Mutations in a minibinder against a Chlamydiia UPF0235 protein

The target is UPF0235 protein KDK44_02920 from Chlamydiia bacterium: MLRQQAASKKIFGQKYPSFRSTIVIIQVKVIASARENRVVGFDNEVLKVKCTAIAEKGKANAAVIALLADYYGVSKSAITIVRGATSSFKTVNVATTMSL

The starting binder, which is the first baseline, is: SIKEKLKKFAEISNLLNDLLEKDLSKEEIKKIVSRVIELQVELGLVKSKEEGEKIFEKEMKEHGSVDKYVNLNQLIIFQKFALLRKKLKKEQNQ

Modelled complex:
Amino acid sequence: MLRQQAASKKIFGQKYPSFRSTIVIIQVKVIASARENRVVGFDNEVLKVKCTAIAEKGKANAAVIALLADYYGVSKSAITIVRGATSSFKTVNVATTMSL
Amino acid sequence: SIKEKLKKFAEISNLLNDLLEKDLSKEEIKKIVSRVIELQVELGLVKSKEEGEKIFEKEMKEHGSVDKYVNLNQLIIFQKFALLRKKLKKEQNQ
């Protein structure tokens, strides 16, 4: 019954969901000196990421941004490290849309 | 179908954005959260409506606002959406 009433919102020719921005905040733990750059996965709300080059500031951050962009299928510009730029534990902001 | 699942993920994301962006009464929040949980059950993200409600109530007790509930669920929804969309694009190219 409740799902049937949602259909009335589409009567005026809207074919698909409205375009809308979403901001996602991700806690990331960088595993240093790994043999590969790879997203490991989530462990208790923290996304574990392996990076080969952790000792140099900026290079590790660029690798994290590139990995997350590829992993989520978004542009690098959608990803900002907002906290922990010099730390293995980072807070990352993803500004994205959920569109096909 | 994959497209139907993607539409449900997008609907959840829009509802979660409403919880952050709008000044809502407790009753309005409950209605939105109820719809989110219903969609989560349909997608297999939560085992039952009761489980989803317990999770929401626990988060509200611990934090006093919807912010953490929204952030955690947006993260899960975004990840599932992103991976499923990549799968859809691969199948369309084959």

All structures and binding effects described here are computed, not measured.

The first design combines p.Leu75Phe and p.Phe81Gln in the binder's fourth helix. Leu75 rests against target Val24, Ile26 and Phe42, and Phe81 against target Met98 and Ser99. Predicted affinity falls sharply. No reliable binding arrangement emerges; crowding at 75 or lost aromatic surface at 81 could be responsible.

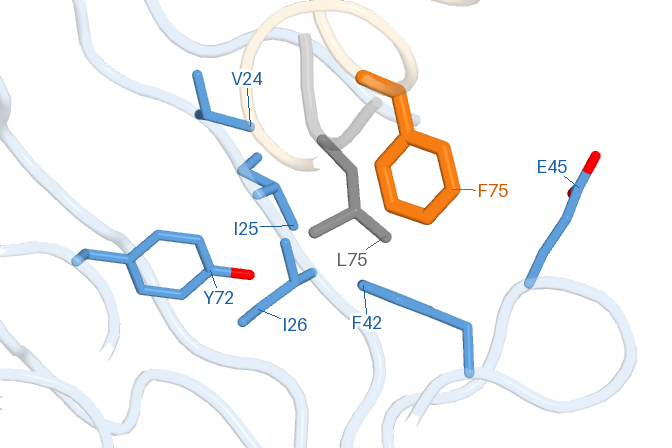
The p.Leu75Phe site near target Val24, Ile26 and Phe42, with the old side chain gray, the new one orange and target residues blue. Only one of the repeated predictions is pictured each time, with dashes for its possible hydrogen bonds; the text goes by what most predictions agree on, which may be fewer bonds.

Next come p.Leu6Met, at a first-helix residue touching target Leu100, and p.Glu38Gln, at a second-helix residue with no lasting target contact. Computed binding goes down steeply. The binder docks differently, and neither new residue holds onto the target. Losing the leucine contact may matter, but the mutations cannot be separated.

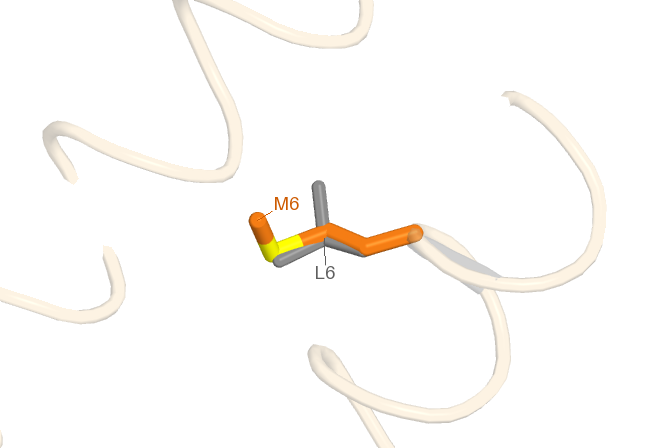
The p.Leu6Met site, with the old binder superimposed on the new pose and no target residue near enough to draw.

In the first helix, p.Ala10Ile replaces an alanine that only grazes target Met98. Predicted affinity increases, and this design becomes the baseline. Ile10 reaches Met98, Ser99 and Leu100 at the target's C-terminus, although binder Phe78 loses Met98. The larger nonpolar side chain probably fills space that alanine leaves empty.

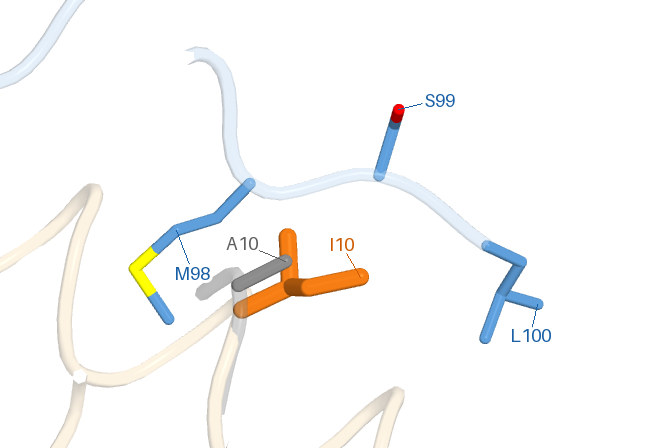
The p.Ala10Ile site with target Met98, Ser99 and Leu100.

The mutation p.Leu6Ile alters the branching of a side chain touching target Leu100. Predicted affinity is essentially unchanged, so Leu6 stays. Ile6 keeps that contact while binder Ile10 loses it, suggesting that either isomer serves.

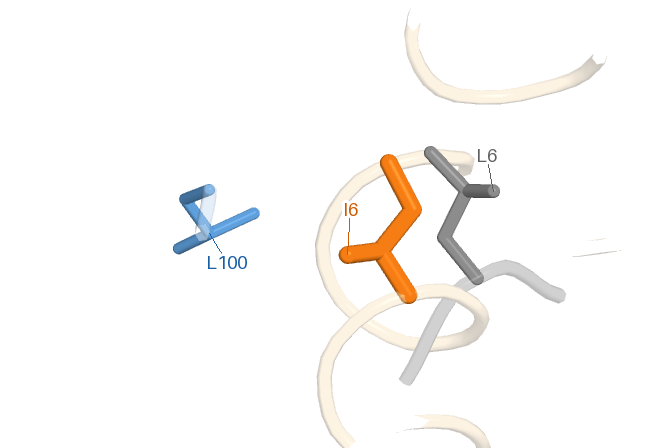
The p.Leu6Ile site with target Leu100.

In the fourth helix, p.Ala82Asn changes a residue lying against target Tyr72. This is predicted to impair binding severely. The binder takes up a different position, where Asn82 merely brushes target Glu45. A larger, polar group probably cannot fit where the methyl meets the ring.

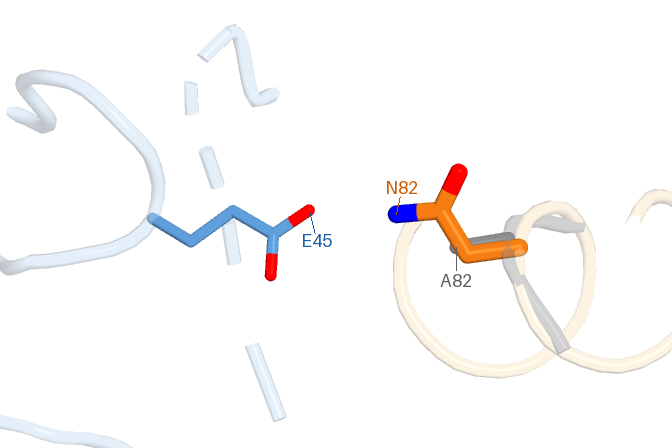
The p.Ala82Asn site with target Glu45, the old binder superimposed on the new pose.

Another design pairs p.Asp18Glu with p.Ile77Trp. Asp18, in the first helix, forms a salt bridge with target Arg20; Ile77, in the fourth, skims target Met98. Predicted affinity decreases greatly, and the modelled complex is unreliable. Since glutamate retains the charge, the bulky tryptophan is a plausible cause, though it is not tested alone.

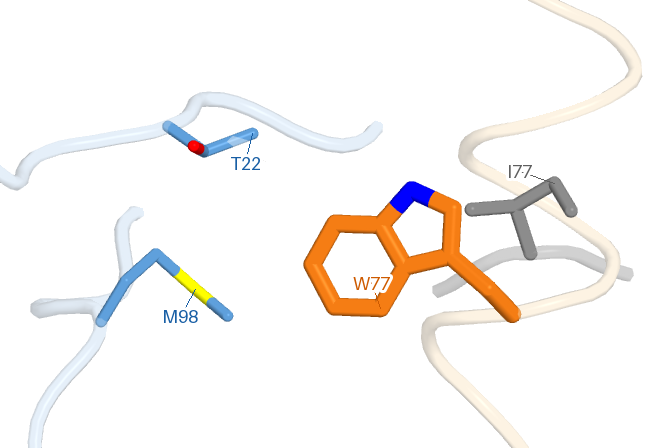
The p.Ile77Trp site with target Thr22 and Met98.

With p.Asp18Asn and p.Leu72Phe, the changes fall on that same partner of target Arg20 and on a fourth-helix leucine beside target Glu45. Computed binding goes down. Both contacts become marginal. Neutral asparagine cannot form the salt bridge, a likely cost, but the phenylalanine may contribute too.

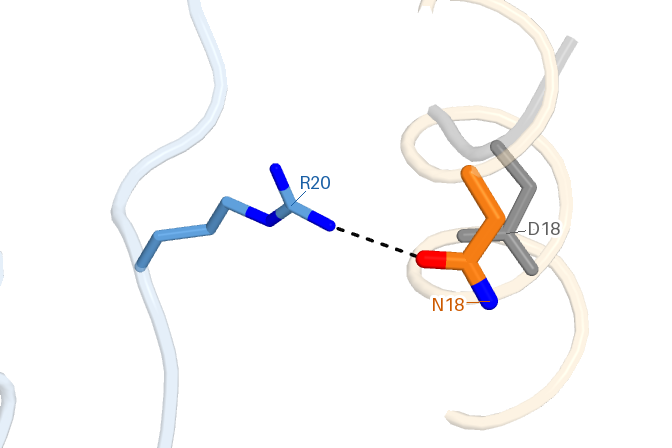
The p.Asp18Asn site with target Arg20.

The pair p.Leu6Tyr and p.Asp18Trp puts aromatic rings at the positions facing target Leu100 and Arg20, respectively. It is predicted to weaken binding greatly. Tyr6 still meets Leu100, but Trp18 lies against target Lys15, Tyr16 and Pro17. The binder shifts, and its Gln79 loses target Phe42 and a hydrogen bond to target Tyr72. The contacts gained apparently cannot make up for these losses and the missing salt bridge.

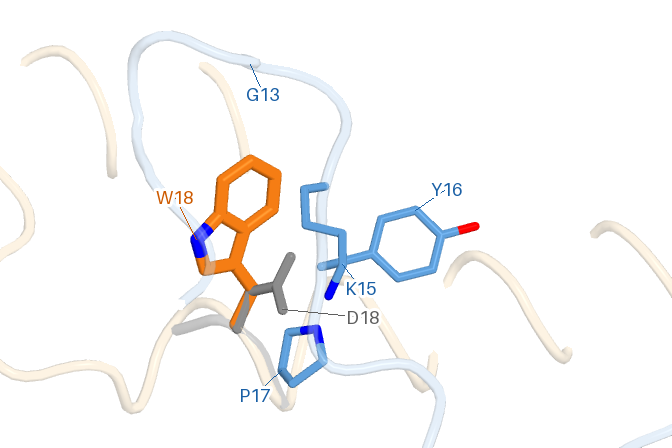
The p.Asp18Trp site with target Lys15, Tyr16 and Pro17, the old binder superimposed on the new pose.

The mutations p.Leu75Glu and p.Arg85Glu add acids to the fourth helix. Leu75 covers target Val24, Ile26 and Phe42, while Arg85 hydrogen-bonds to the target's C-terminal backbone. Predicted affinity falls a long way. The binder docks differently, with Glu75 bridging to target Arg83 and Glu85 touching target Ile25. Both original sites probably disfavor an acid: one is nonpolar, and the other calls for a hydrogen-bond donor.

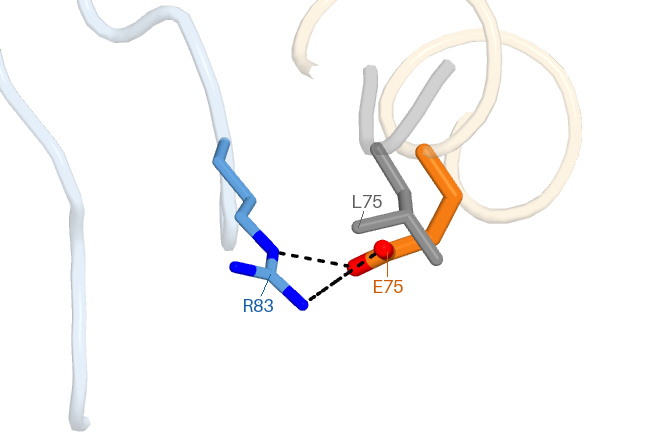
The p.Leu75Glu site with target Arg83, the old binder superimposed on the new pose.

In the first helix, p.Asn14Phe replaces a residue linked to target Arg20 by a hydrogen bond involving backbone. Computed binding goes down sharply. Phe14 contacts target Pro17, Phe19 and Arg20, but binder Ser13 and Asn17 lose their hydrogen bonds to target Thr22. The ring seems to disrupt a polar network.

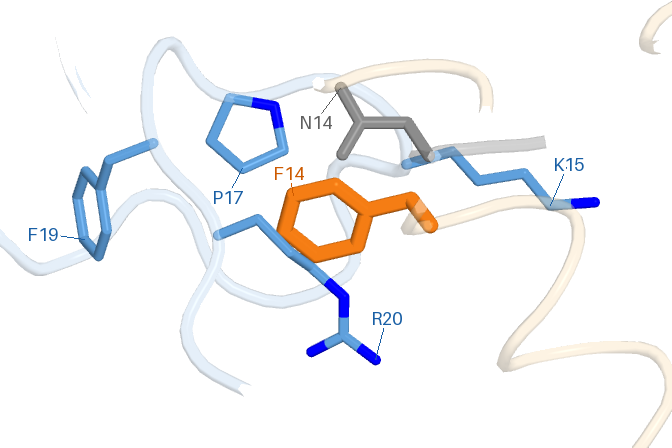
The p.Asn14Phe site with target Pro17, Phe19 and Arg20.

The mutation p.Leu83Gly removes a fourth-helix side chain that leans on target Tyr71. Predicted affinity decreases steeply. Gly83 makes no lasting contact, binder Gln79 loses target Phe42 and its hydrogen bond to target Tyr72, and binder Lys86 loses its bond to the target Tyr71 backbone. Glycine probably both gives up packing and loosens the helix.

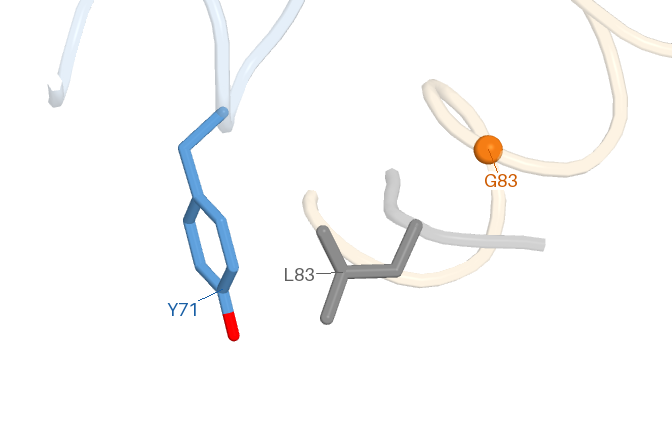
The p.Leu83Gly site with target Tyr71.

A further design joins p.Leu75Met, at the residue over target Val24, Ile26 and Phe42, with p.Phe81Tyr, at the ring beside target Met98 and Ser99. It is predicted to improve binding, and both mutations enter the baseline. Met75 retains only Phe42, whereas Tyr81 keeps its neighbors and adds a hydrogen bond to the Ser99 backbone. That bond is a plausible source of the gain, but neither mutation is isolated.

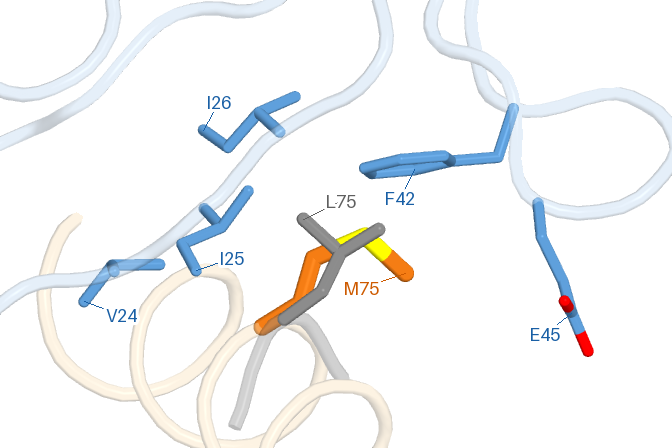
The p.Leu75Met site with target Val24, Ile26 and Phe42.

Next, p.Lys22Glu changes a binder loop residue without a lasting target contact, and p.Arg85Asn shortens the side chain bonded to the backbone of target Ser99 and Leu100. Predicted affinity falls. Neither new residue engages the target; binder Glu21 also loses its salt bridge to target Arg20, and binder Tyr81 its packing against Ser99. Asparagine is probably too short, though the charge reversal at 22 may also matter.

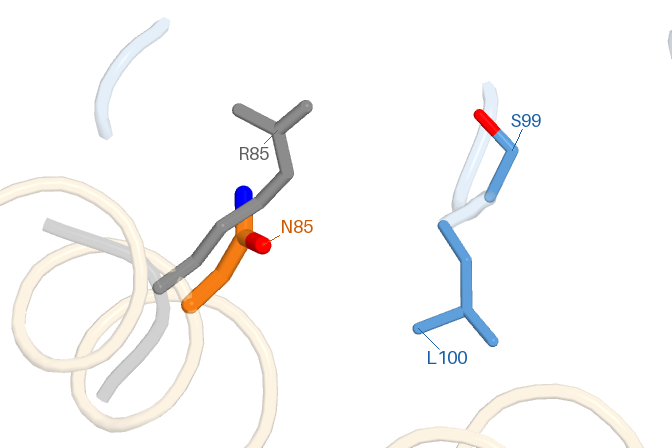
The p.Arg85Asn site with target Ser99 and Leu100.

On the current baseline, p.Asn14Phe again replaces the hydrogen-bonding partner of target Arg20. The mutation is predicted to weaken binding severely. Phe14 meets target Tyr16, Pro17 and Arg20, and the binder shifts, breaking the links from its Asn17 to target Thr22 and from its Asp18 to Arg20. In both backgrounds, the ring appears to displace polar contacts.

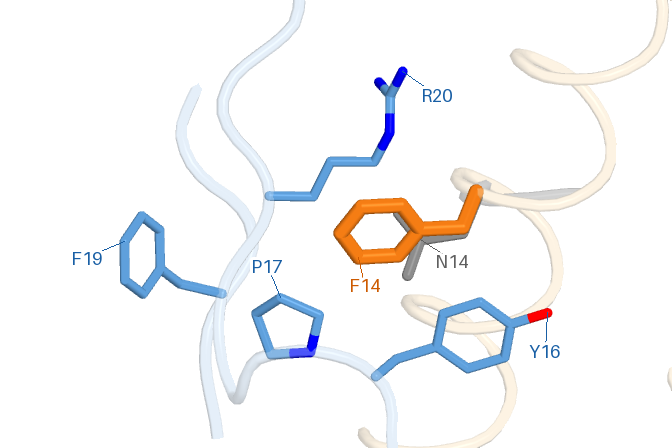
The p.Asn14Phe site with target Tyr16, Pro17 and Arg20, the old binder superimposed on the new pose.

One helical turn along, p.Asn17Leu replaces a residue that touches target Arg20 and hydrogen-bonds to target Thr22. Computed binding holds about level, and Asn17 is retained. Leu17 lies against both residues, so nonpolar contact may offset the missing bond.

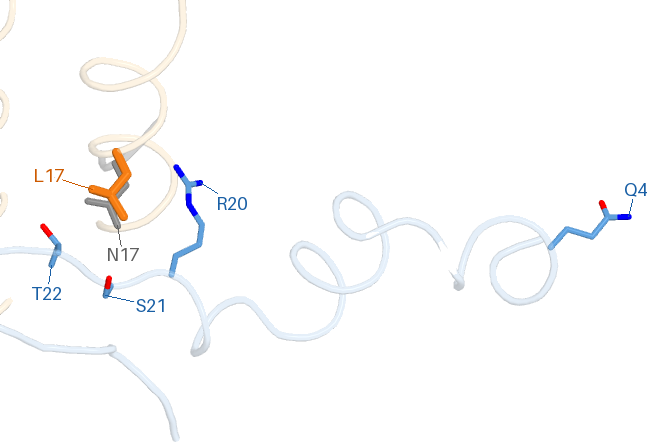
The p.Asn17Leu site with target Arg20 and Thr22.

In the third helix, p.Glu59Lys reverses the charge of a residue with no lasting target contact. Predicted affinity hardly moves, and the baseline stands. Lys59 only just reaches target Glu45, probably too loosely to matter.

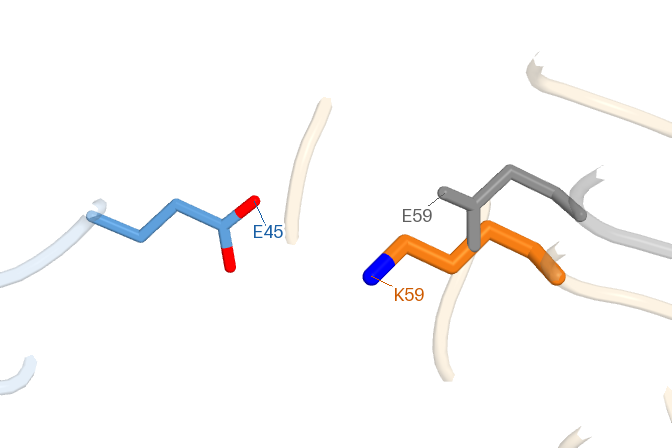
The p.Glu59Lys site with target Glu45.

The mutation p.Lys22Arg preserves the charge of the binder loop residue that has no regular partner on the target. Computed binding stays much the same, so Lys22 remains. Arg22 picks up target Phe12, a peripheral contact that seems to add little.

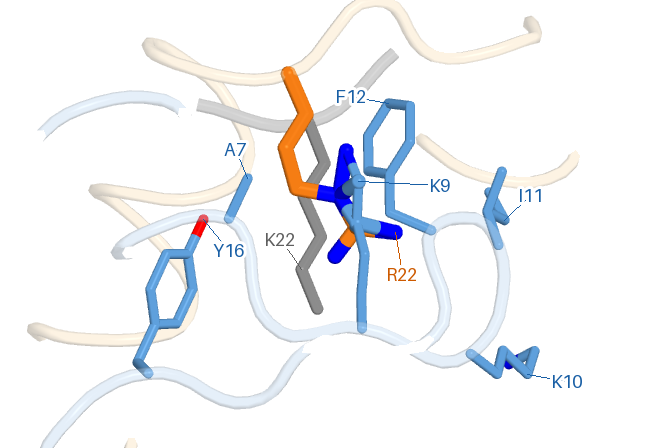
The p.Lys22Arg site with target Phe12 and nearby residues.

With p.Leu72Lys, a positive charge replaces the leucine beside target Glu45. Predicted affinity is about the same, and the baseline is kept. Lys72 maintains the contact and adds a salt bridge, whose benefit may be cancelled by the cost of shedding water.

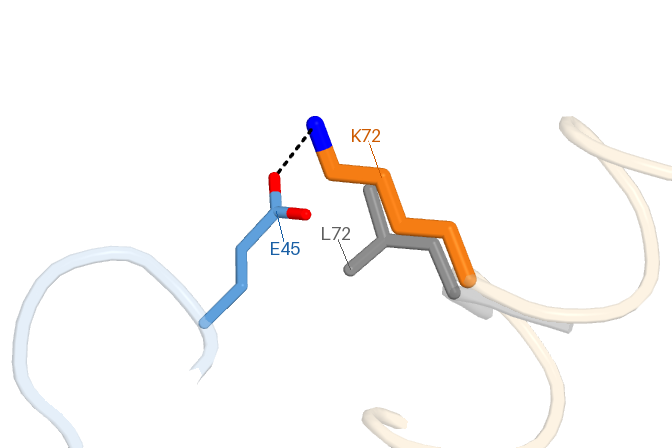
The p.Leu72Lys site with target Glu45.

The best design carries p.Ala10Ile, p.Leu75Met and p.Phe81Tyr. Its predicted affinity is far above that of the starting binder, and its interface is modelled with confidence. Its sequence is: SIKEKLKKFIEISNLLNDLLEKDLSKEEIKKIVSRVIELQVELGLVKSKEEGEKIFEKEMKEHGSVDKYVNLNQMIIFQKYALLRKKLKKEQNQ

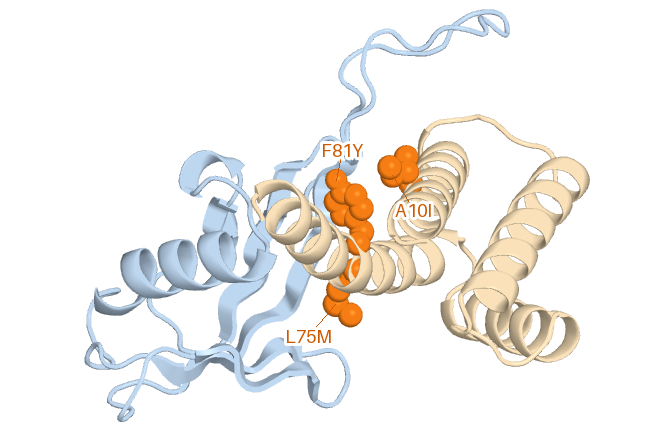
The whole final complex, with the target pale blue, the binder pale orange and the side chains that differ from the start as orange spheres.

The predictions favor a binder that grips the target's C-terminal Met98 to Leu100 with leucine or isoleucine at 6, isoleucine at 10, tyrosine at 81 and a long hydrogen-bond donor, arginine, at 85. Against the target surface of Val24, Phe42, Tyr71 and Tyr72, they favor methionine at 75 (tested only alongside Tyr81), a small alanine at 82 and leucine at 83. Binder Phe78, Gln79 and Lys86 also engage this surface but are never varied. Around target Arg20 and Thr22, the preferred binder has a compact, polar Asn14, supported by Ser13 and the acids Asp18 and Glu21, while position 17 accepts asparagine or leucine.

The clearest things to avoid are phenylalanine at 14, asparagine at 82 and glycine at 83. Paired mutations also caution against an acid at 75, bulk at 77 and removing the charge at 18 or 85. Extra contacts with target Phe12 or Glu45 bring no predicted gain.